Mutating an antibody Fv against enamine/imine deaminase

The target, enamine/imine deaminase: MKTIINTVNAPAAIGPYSQANLANGVLYISGQIPVDPATGKLVEGIEKETHQVMKNLEAILTEAGMTFKNVVKASIFLKSMDDFAVMNDIYASYLDAESFPARETVQVSCLPKNVDIEISMIAHQD

The starting Fv, with each chain numbered sequentially: VH: QVQLVQSGAEVKKPGSSVKVSCKASGYSLTHFIFNWVRQAPGQGLEWMGRVIGHNGITDYAEKFKKRVTITADKSTSTAYMELSSLRSEDTAVYYCARESPDSFAFDYWGQGTLVTVSS VL: EIVLTQSPDFQSVTPKEKVTITCSANSALKEVYWYQQKPDQSPKLWVHGTSNLESGVPSRFSGSGSGTDFTLTINSLEAEDAATYYCHHGNDDLATFGGGTKVEIK

Co-folded model of the target and the binder:
């Protein structure tokens, strides 16, 4: 049995997906793009985009009673690897340096709404 | 399958208002973004505005901003476009269209609603 | 304000010949979309992301371009391709259409 996680503090699902699903203490978070949940609009520039994506992930984690310390896997998708250094610095600023999740970062040819970054996360309770 | 079904044709007098409805149906529609586009006889497509169905936020083309009101009713999956102070040049087919979740393309269109403004 | 200028407004083309439709923007765009509209019908999304054909669109169609200049091409015109074609660009704030290009069989 899964529990659908939904919060107004992250972008609403506008397609056939949930913001996240919680099953057996494991939270599976849909890939977040840099939409501001208050306006429903994209933010611009990799620096602001990465902050917005991390805030969206944090809001979903919080709704599930978790924090970034619970995250065990992050998947990062970039439109361009030229953005890696800026993305990486901001991403790290939301995390505990002694407890980083497993991670992949890849360049892709296109992301939804033609954004520069998308991040998904898997988190474990406890 | 997404379907957009619009209300029927209307005949209006100058100075009045018209409200066109667009009902969305389909398996995956829980939240949607509706766009309104009109086409005068023999003319091209003209974007009027949009509404984000989840939160009711709108953006209007500057040409229509003072006369158009676009709304959404999430509980019925229906968008509405109301155009006030009608003139003869507002005679057109009015379309609703869904903005794709993956891009800004309009991937599904309603059948169109003919609005005729005459005295 | 983004303005899309389509050229030509009208083409009458012999069957099996090539049709080229251009869409020029007054500023650089990430991508455009193309629509086909037949008389008395709603527009249909034909090409998304500049070059990606929608399902059911014949392979004789192609989209291309970048920056300010975009093209829809029909490399061998068929009778059923007679229609009006529109380019479109959108973002979070607005959408805009080109003026359209009517394609007829000569």
């Amino acid at each position: 049995m899964k529990t659908i996680i939904n919060t107004v503090n992250a972008p609403a699902a506008i397609g056939p997906y949930s913001q996240a699903n919680l099953a057996n203490g494991v939270l599976y978070i849909s890939g977040q793009i840099p939409v501001d949940p208050a306006t429903g609009k994209l933010v611009e520039g990799i620096e602001k985009e990465t902050h917005q994506v991390m805030k969206n992930l944090e809001a979903i984690l919080t709704e599930a009673g978790m924090t970034f310390k619970n995250v065990v896997k992050a998947s990062i998708f970039l439109k361009s690897m030229d953005d890696f250094a800026v993305m990486n610095d901001i991403y790290a600023s939301y995390l505990d340096a002694e407890s980083f999740p497993a991670r992949e970062t890849v360049q892709v040819s296109c992301l939804p709404k033609n954004v520069d970054i998308e991040i998904s996360m898997i988190a474990h309770q406890d | 399958q997404v379907q957009l079904v619009q209300s029927g044709a209307e005949v209006k007098k100058p100075g009045s208002s018209v409200k066109v409805s667009c009902k969305a149906s389909g398996y995956s529609l829980t939240h949607f973004i509706f766009n309104w586009v009109r086409q005068a006889p023999g003319q091209g497509l003209e974007w009027m505005g949009r509404v984000i169905g989840h939160n009711g936020i709108t953006d209007y083309a500057e040409k229509f901003k003072k006369r158009v009101t676009i709304t959404a009713d999430k509980s019925t999956s229906t968008a509405y476009m109301e155009l006030s102070s009608l003139r003869s040049e507002d005679t057109a087919v009015y379309y609703c269209a869904r903005e794709s979740p993956d891009s800004f393309a309009f991937d599904y269109w309603g059948q169109g609603t003919l609005v005729t403004v005459s005295s | 304000e983004i303005v899309l200028t389509q050229s030509p407004d009208f083409q009458s083309v012999t069957p099996k010949e090539k049709v080229t439709i251009t869409c020029s923007a007054n500023s650089a765009l990430k991508e455009v979309y193309w629509y086909q509209q037949k008389p008395d019908q709603s527009p249909k999304l034909w090409v998304h992301g500049t070059s990606n054909l929608e399902s059911g669109v014949p392979s004789r169609f192609s989209g291309s371009g970048s920056g300010t200049d975009f093209t829809l091409t029909i490399n061998s015109l068929e009778a059923e391709d007679a229609a009006t074609y529109y380019c479109h660009h959108g973002n979070d704030d607005l959408a805009t259409f080109g003026g359209g290009t009517k394609v007829e069989i000569k």

All structures and effects described here are computed by a prediction model, not measured, and real binding may differ.

The first mutant combines heavy p.His31Phe and heavy p.Phe104Leu. In the starting design, His31 of CDR-H1 rests against target Ala13 and Ile14, and Phe104 of CDR-H3 against target Lys113. Predicted binding is greatly reduced. The model cannot place this mutant reliably, so there are no new contacts to read. Losing histidine's polar ring or shrinking the group beside Lys113 could be responsible.

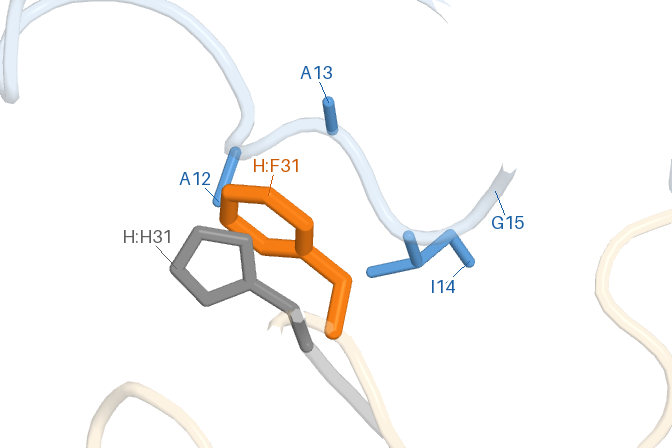
Heavy p.His31Phe overlaid on the earlier design's pose near target Ala12 to Gly15, with the old side chain gray, the new one orange and target residues blue. Dashes in these pictures mark polar contacts in a single prediction; the text goes by what most predictions agree on, which may be fewer bonds.

Next come heavy p.Ile52Asp and light p.Asp92Ser. Ile52, in CDR-H2, grazes target Gly40. Asp92, in CDR-L3, lies against target Lys41 and Leu42 and hydrogen bonds to the Leu42 backbone. The pair ranks worse, again with an uncertain pose. An aspartate at heavy 52 may lack a partner to compensate for its charge, though that is only a guess.

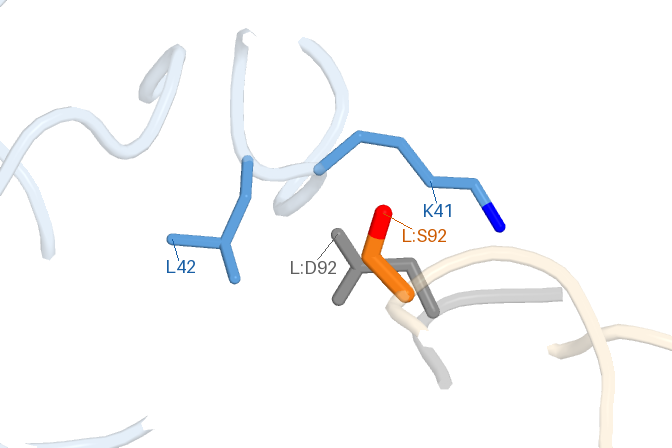
Light p.Asp92Ser beside target Lys41 and Leu42.

Heavy p.His31Phe is then paired with light p.Asp92Tyr, changing the residues that meet target Ala13 and Ile14 on one side and Lys41 and Leu42 on the other. The predicted effect is negative, and no dependable pose emerges. Tyrosine may be too long to reproduce aspartate's bond to the target backbone. The starting design remains the incumbent.

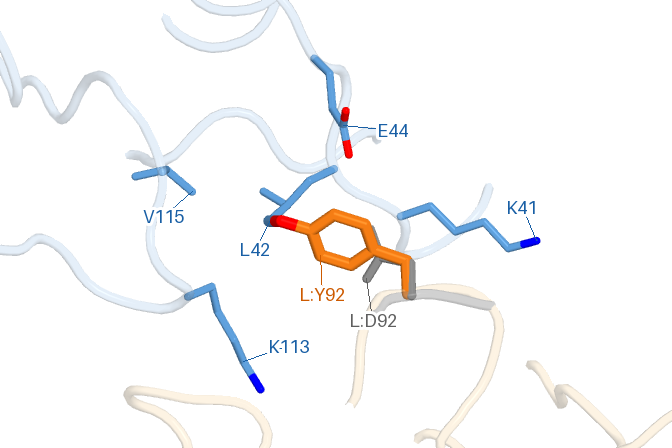
Light p.Asp92Tyr with target Lys41, Leu42, Glu44, Lys113 and Val115.

Another mutant carries heavy p.Asp102Ser and light p.Lys30Asp. Asp102, in CDR-H3, forms a backbone-to-backbone hydrogen bond with target Lys113, while Lys30, in CDR-L1, leans on target Asn114 and bonds to its backbone. Predicted binding is improved, and this becomes the incumbent. Ser102 keeps the backbone bond, which needs no particular side chain, and Asp30 hydrogen bonds to Asn114. A short acceptor may suit that asparagine better than a flexible lysine does, but either mutation could supply the gain.

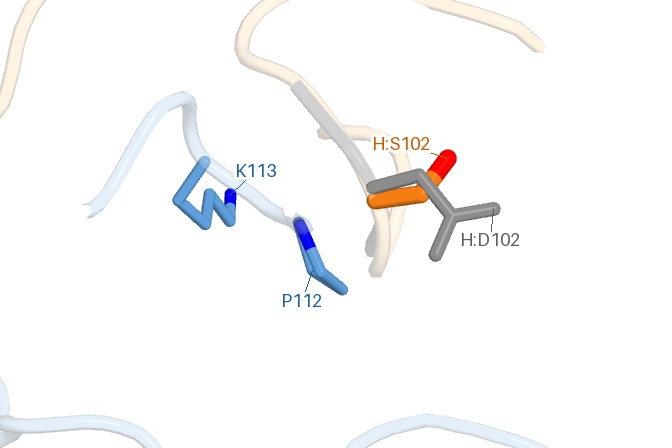
Heavy p.Asp102Ser next to target Pro112 and Lys113.

On this background, heavy p.Arg50Gln and heavy p.Glu99Gln each remove a charge. Arg50 of CDR-H2 has no consistent contact with the target, and Glu99 of CDR-H3 forms a salt bridge with target Lys113. The mutant ranks far worse and cannot be positioned with confidence. Glutamine has glutamate's shape without its charge, making the loss of the salt bridge a plausible cause. Arg50 might also support the antibody's own loops.

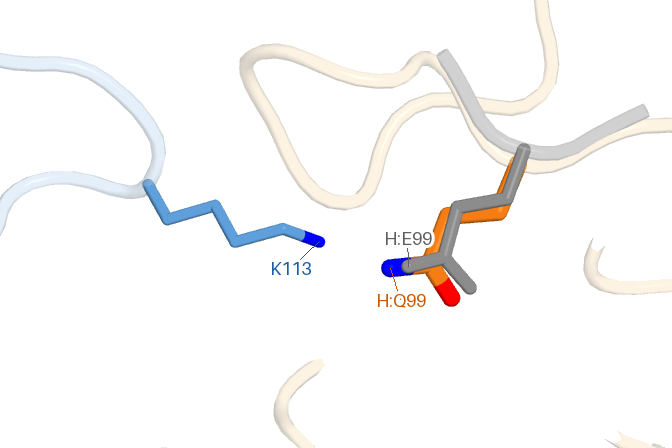
Heavy p.Glu99Gln and target Lys113.

Heavy p.Ile52Trp and heavy p.Glu99Tyr bring in aromatic rings where Ile52 sits against target Gly40 and Glu99 pairs with target Lys113. Together they are predicted to weaken binding sharply. The pose is unresolved, but tryptophan may crowd Gly40, and tyrosine, like glutamine, cannot offer the lysine an opposite charge.

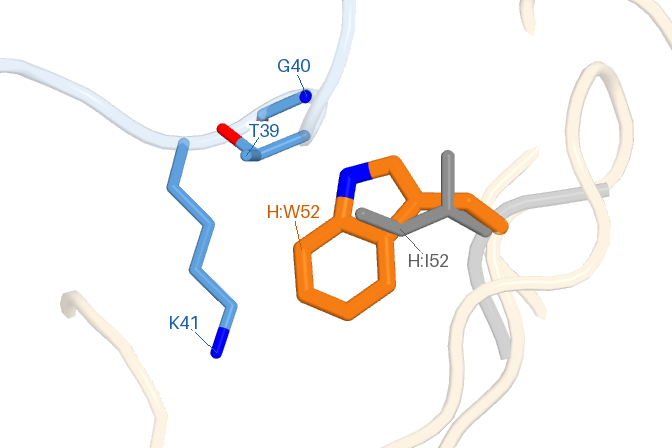
Heavy p.Ile52Trp superposed on the earlier design's pose, with target Thr39, Gly40 and Lys41.

The next mutations are heavy p.His54Glu and heavy p.Pro101Asp. His54, in CDR-H2, contacts target Ala12, and Pro101, in CDR-H3, lies on target Ile14 and Gly15. The predicted effect is strongly positive, and both pass into the new incumbent. Glu54 stays against Ala12 and adds a hydrogen bond to target Asn6, while Asp101 keeps proline's neighbours. Heavy His31 gains a backbone-to-backbone bond with target Gly15, although it lets go of Ile14 and heavy Ile52 eases off Gly40. The added hydrogen bonds probably help, and removing the rigid proline may let the loops settle differently.

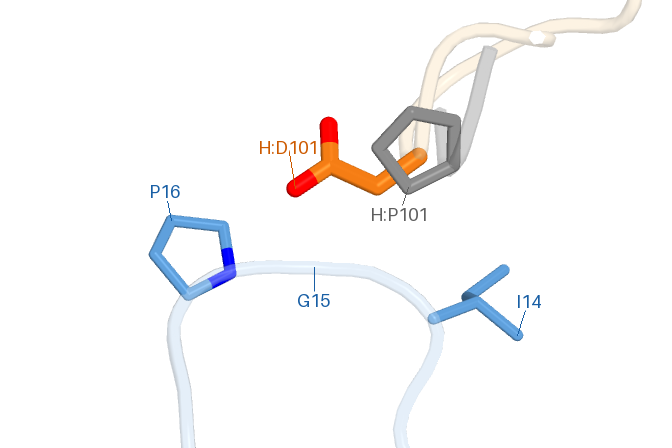
Heavy p.Pro101Asp alongside target Ile14, Gly15 and Pro16.

Heavy p.Asn55Glu arrives with heavy p.Ser103Thr. Asn55 of CDR-H2 only brushes target Ala12 and Pro37, and the backbone of CDR-H3 Ser103 bonds to target Lys113. Predicted binding is much reduced. Yet Glu55 nestles against Ala12 and bonds to its backbone, and Thr103 retains the Lys113 bond, so the contacts do not explain the drop. Adjacent negative charges at heavy 54 and 55, or a branched residue in a tight turn, might carry a hidden cost.

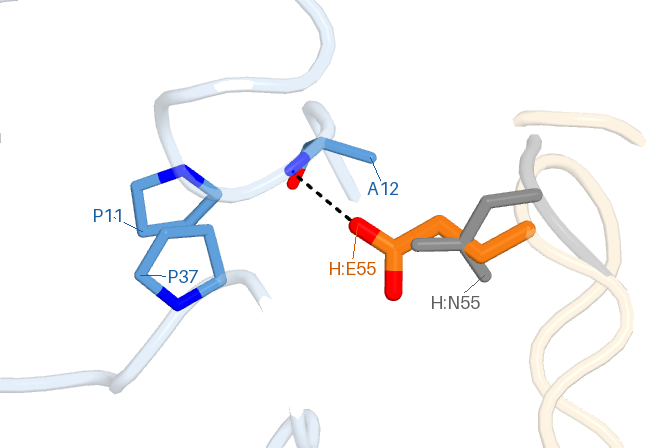
Heavy p.Asn55Glu among target Pro11, Ala12 and Pro37.

Heavy p.Phe32Tyr is now tested with light p.Asp92Ser. Phe32, in CDR-H1, makes glancing contact with target Ile14, while Asp92 meets target Lys41 and bonds to the Leu42 backbone. This mutant ranks better and takes over as the incumbent. Tyr32 has no lasting target contact, Ser92 preserves both of aspartate's interactions, and heavy Phe104 now also reaches target Leu42. The smaller serine may make room for that hydrophobic contact. The same serine appeared in a worse-ranked mutant earlier, which casts suspicion on its partner there, heavy p.Ile52Asp, although the background also differed.

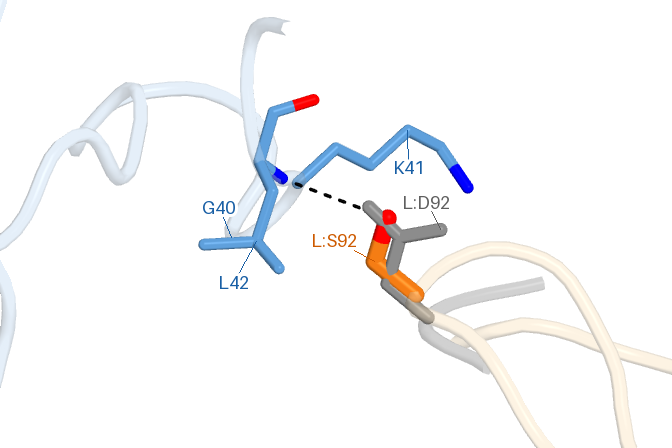
Light p.Asp92Ser with target Gly40, Lys41 and Leu42.

The following mutant has heavy p.His31Phe and light p.Ser92Gln. In the incumbent, His31 lies against target Ala13 and Gly15 and bonds to the Gly15 backbone through both its main chain and its side chain. Ser92 touches target Lys41 and bonds to the Leu42 backbone. The predicted effect is strongly negative. Phe31 is left resting on Ile14, and Gln92 contacts Leu42 but bonds to target Glu44 instead. Both positions give up bonds to the target backbone, which the new contacts apparently cannot replace.

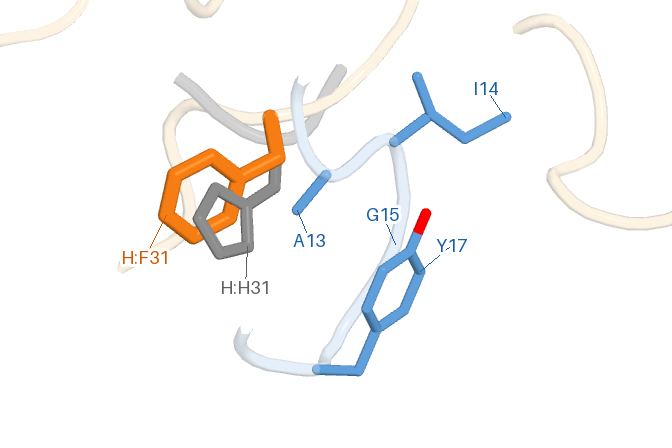
Heavy p.His31Phe near target Ala13, Ile14, Gly15 and Tyr17.

In CDR-L1, light p.Asp30Lys restores the starting residue and light p.Val32Ile adds a carbon nearby. Asp30 hydrogen bonds to target Asn114, whereas Val32 has no regular target partner. The combination is predicted to weaken binding. Lys30 now scarcely reaches Asn114, Ile32 finds no steady contact, and heavy His31 slips off target Ala13. This fits a preference for aspartate at light 30, though the isoleucine may contribute.

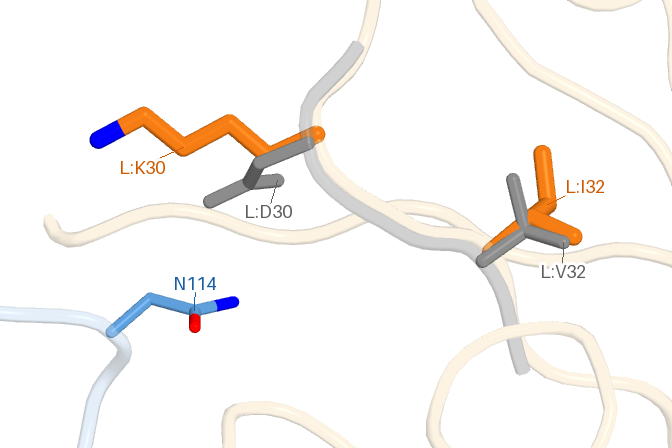
Light p.Asp30Lys and light p.Val32Ile with target Asn114.

Heavy p.Ile52Leu and light p.Ser92Thr are both conservative mutations. Ile52 skims target Ala12 and Gly40, and Ser92 holds its place against target Lys41 and the Leu42 backbone. The mutant ranks far worse. Leu52 loses steady contact, while Thr92 keeps serine's interactions, adds contact with Leu42 and bonds to Lys41 through its own backbone. These contacts offer little explanation. Isoleucine's shape may matter within CDR-H2, or threonine's methyl group may strain the fit.

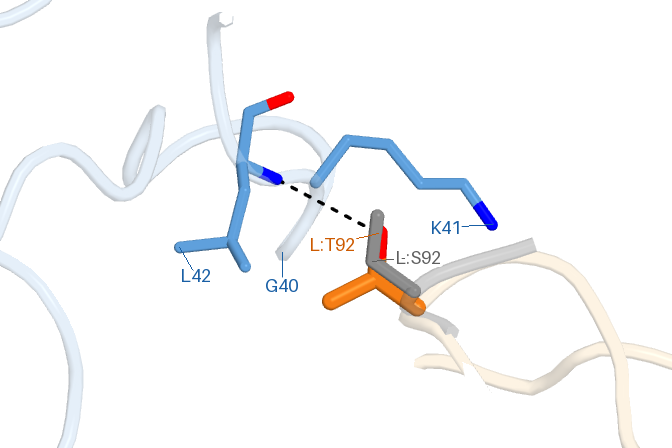
Light p.Ser92Thr against target Gly40, Lys41 and Leu42.

Heavy p.Asp101Asn and light p.Asp30Asn turn acids into amides. Asp101 lies on target Ile14 and Gly15, and Asp30 bonds to target Asn114. Predicted binding is substantially reduced. Asn101 only hovers near Ile14 to Pro16, Pro112 and Lys113. Asn30 touches Asn114 without bonding to it, a role that light Glu31 picks up, and heavy His31 loses target Ala13. Since shape hardly changes, the charge or hydrogen-bonding pattern of at least one aspartate seems important.

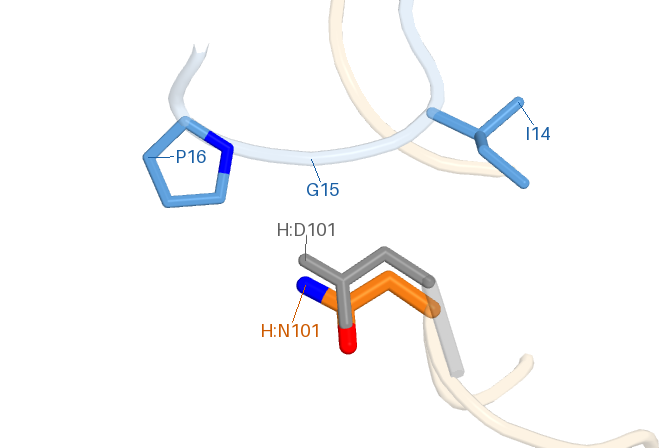
Heavy p.Asp101Asn by target Ile14, Gly15 and Pro16.

Heavy p.Asp59Gln and light p.Asp93Tyr alter residues in CDR-H2 and CDR-L3 that each form a salt bridge with target Lys41. The predicted effect is negative and large, and the model finds no trustworthy pose. Neither replacement is charged, so the likely problem is a lysine stripped of its acidic partners. Whether one aspartate would suffice is untested.

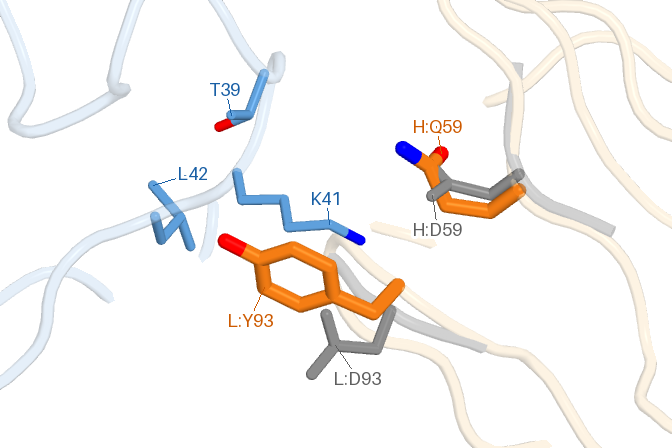
Light p.Asp93Tyr and heavy p.Asp59Gln overlaid on the earlier design's pose, with target Thr39, Lys41 and Leu42.

Heavy p.Ile57Thr is combined with heavy p.Asp101Pro, a return to the starting proline. Ile57 of CDR-H2 rests on target Thr39, and Asp101 on target Ile14 and Gly15. The pair is predicted to weaken binding greatly. Thr57 just grazes Thr39, Pro101 sits loosely near Ile14 and Lys113, and heavy His31 again leaves target Ala13. Threonine offers less nonpolar surface than isoleucine. Proline and asparagine both fit loosely at heavy 101 in this background, suggesting that aspartate helps seat the loop.

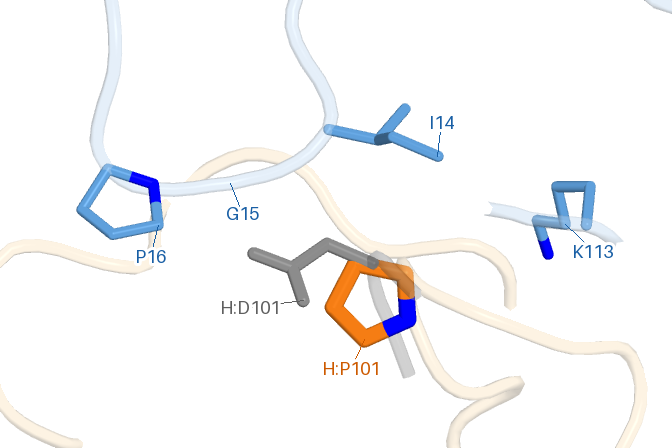
Heavy p.Asp101Pro with target Ile14, Gly15, Pro16 and Lys113.

Heavy p.Phe104Leu and light p.Ser92Ala trim neighbours of target Leu42. Phe104 lies against that leucine and target Lys113, while Ser92 meets target Lys41 and bonds to the Leu42 backbone. This mutant ranks far worse than the incumbent. Leu104 keeps phenylalanine's partners, but Ala92, lacking a hydroxyl, disengages, and heavy His31 loses its backbone-to-backbone bond with target Gly15. Heavy Arg50 gains a bond to the target Gly40 backbone and light Glu31 touches target Asn114, seemingly too little to make up for the lost hydrogen bonds or the smaller side chain at heavy 104.

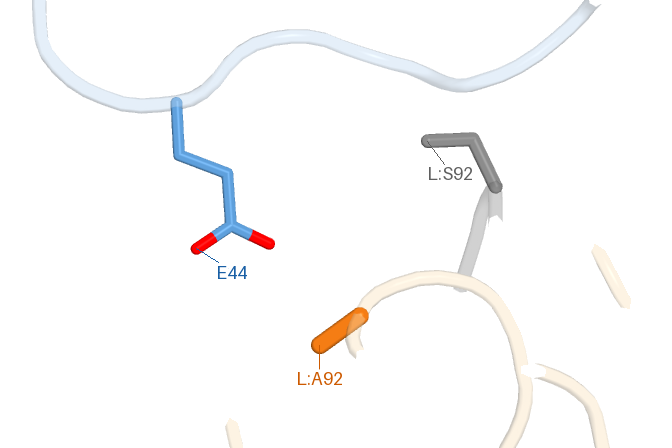
Light p.Ser92Ala, with the old binder superposed on the new pose and target Glu44 drawn.

The best design overall carries heavy p.Phe32Tyr, p.His54Glu, p.Pro101Asp and p.Asp102Ser, with light p.Lys30Asp and p.Asp92Ser. It ranks far better than the start, and its interface is predicted with confidence.

Its sequence: VH: QVQLVQSGAEVKKPGSSVKVSCKASGYSLTHYIFNWVRQAPGQGLEWMGRVIGENGITDYAEKFKKRVTITADKSTSTAYMELSSLRSEDTAVYYCARESDSSFAFDYWGQGTLVTVSS VL: EIVLTQSPDFQSVTPKEKVTITCSANSALDEVYWYQQKPDQSPKLWVHGTSNLESGVPSRFSGSGSGTDFTLTINSLEAEDAATYYCHHGNSDLATFGGGTKVEIK

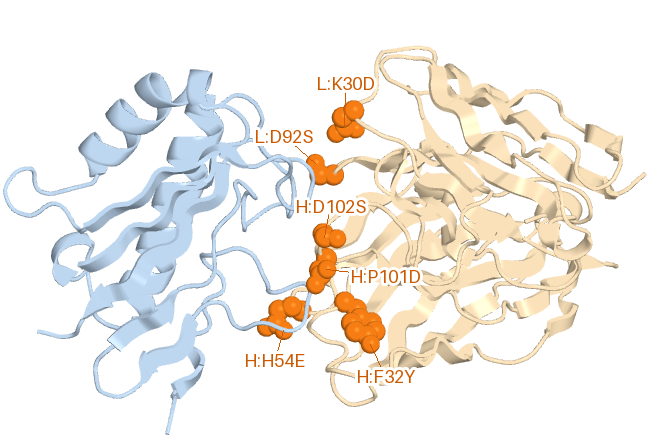
The whole final complex, with the target pale blue, the binder pale orange and side chains that differ from the start as orange spheres.

Every mutant changes a pair of residues, so preferences at single positions remain inferences. On this surface of loops, the predictions favor acidic partners for the target's lysines: heavy Asp59 and light Asp93 for Lys41, and heavy Glu99 for Lys113. The backbone of heavy Ser100, Ser102 and Ser103 also holds Lys113, with the ring of heavy Phe104 lying against it and target Leu42.

Elsewhere they favor well-placed polar side chains: heavy His31 at the target Gly15 backbone, heavy Glu54 at Asn6, heavy Asp101 beside Ile14 and Gly15, light Asp30 at Asn114, and a small hydrogen-bonding residue such as serine at light 92 for the Leu42 backbone. Nonpolar support comes from heavy Tyr27 on target Pro16, heavy Ile33 on Ile14 and heavy Ile57 on Thr39.

The predictions argue against neutralizing those acids, putting phenylalanine at heavy 31, replacing heavy Ile52, and enlarging light Ser92 or removing its hydroxyl. They also caution against trusting a mutation because it is conservative or adds contacts, since mutants of both kinds rank far worse.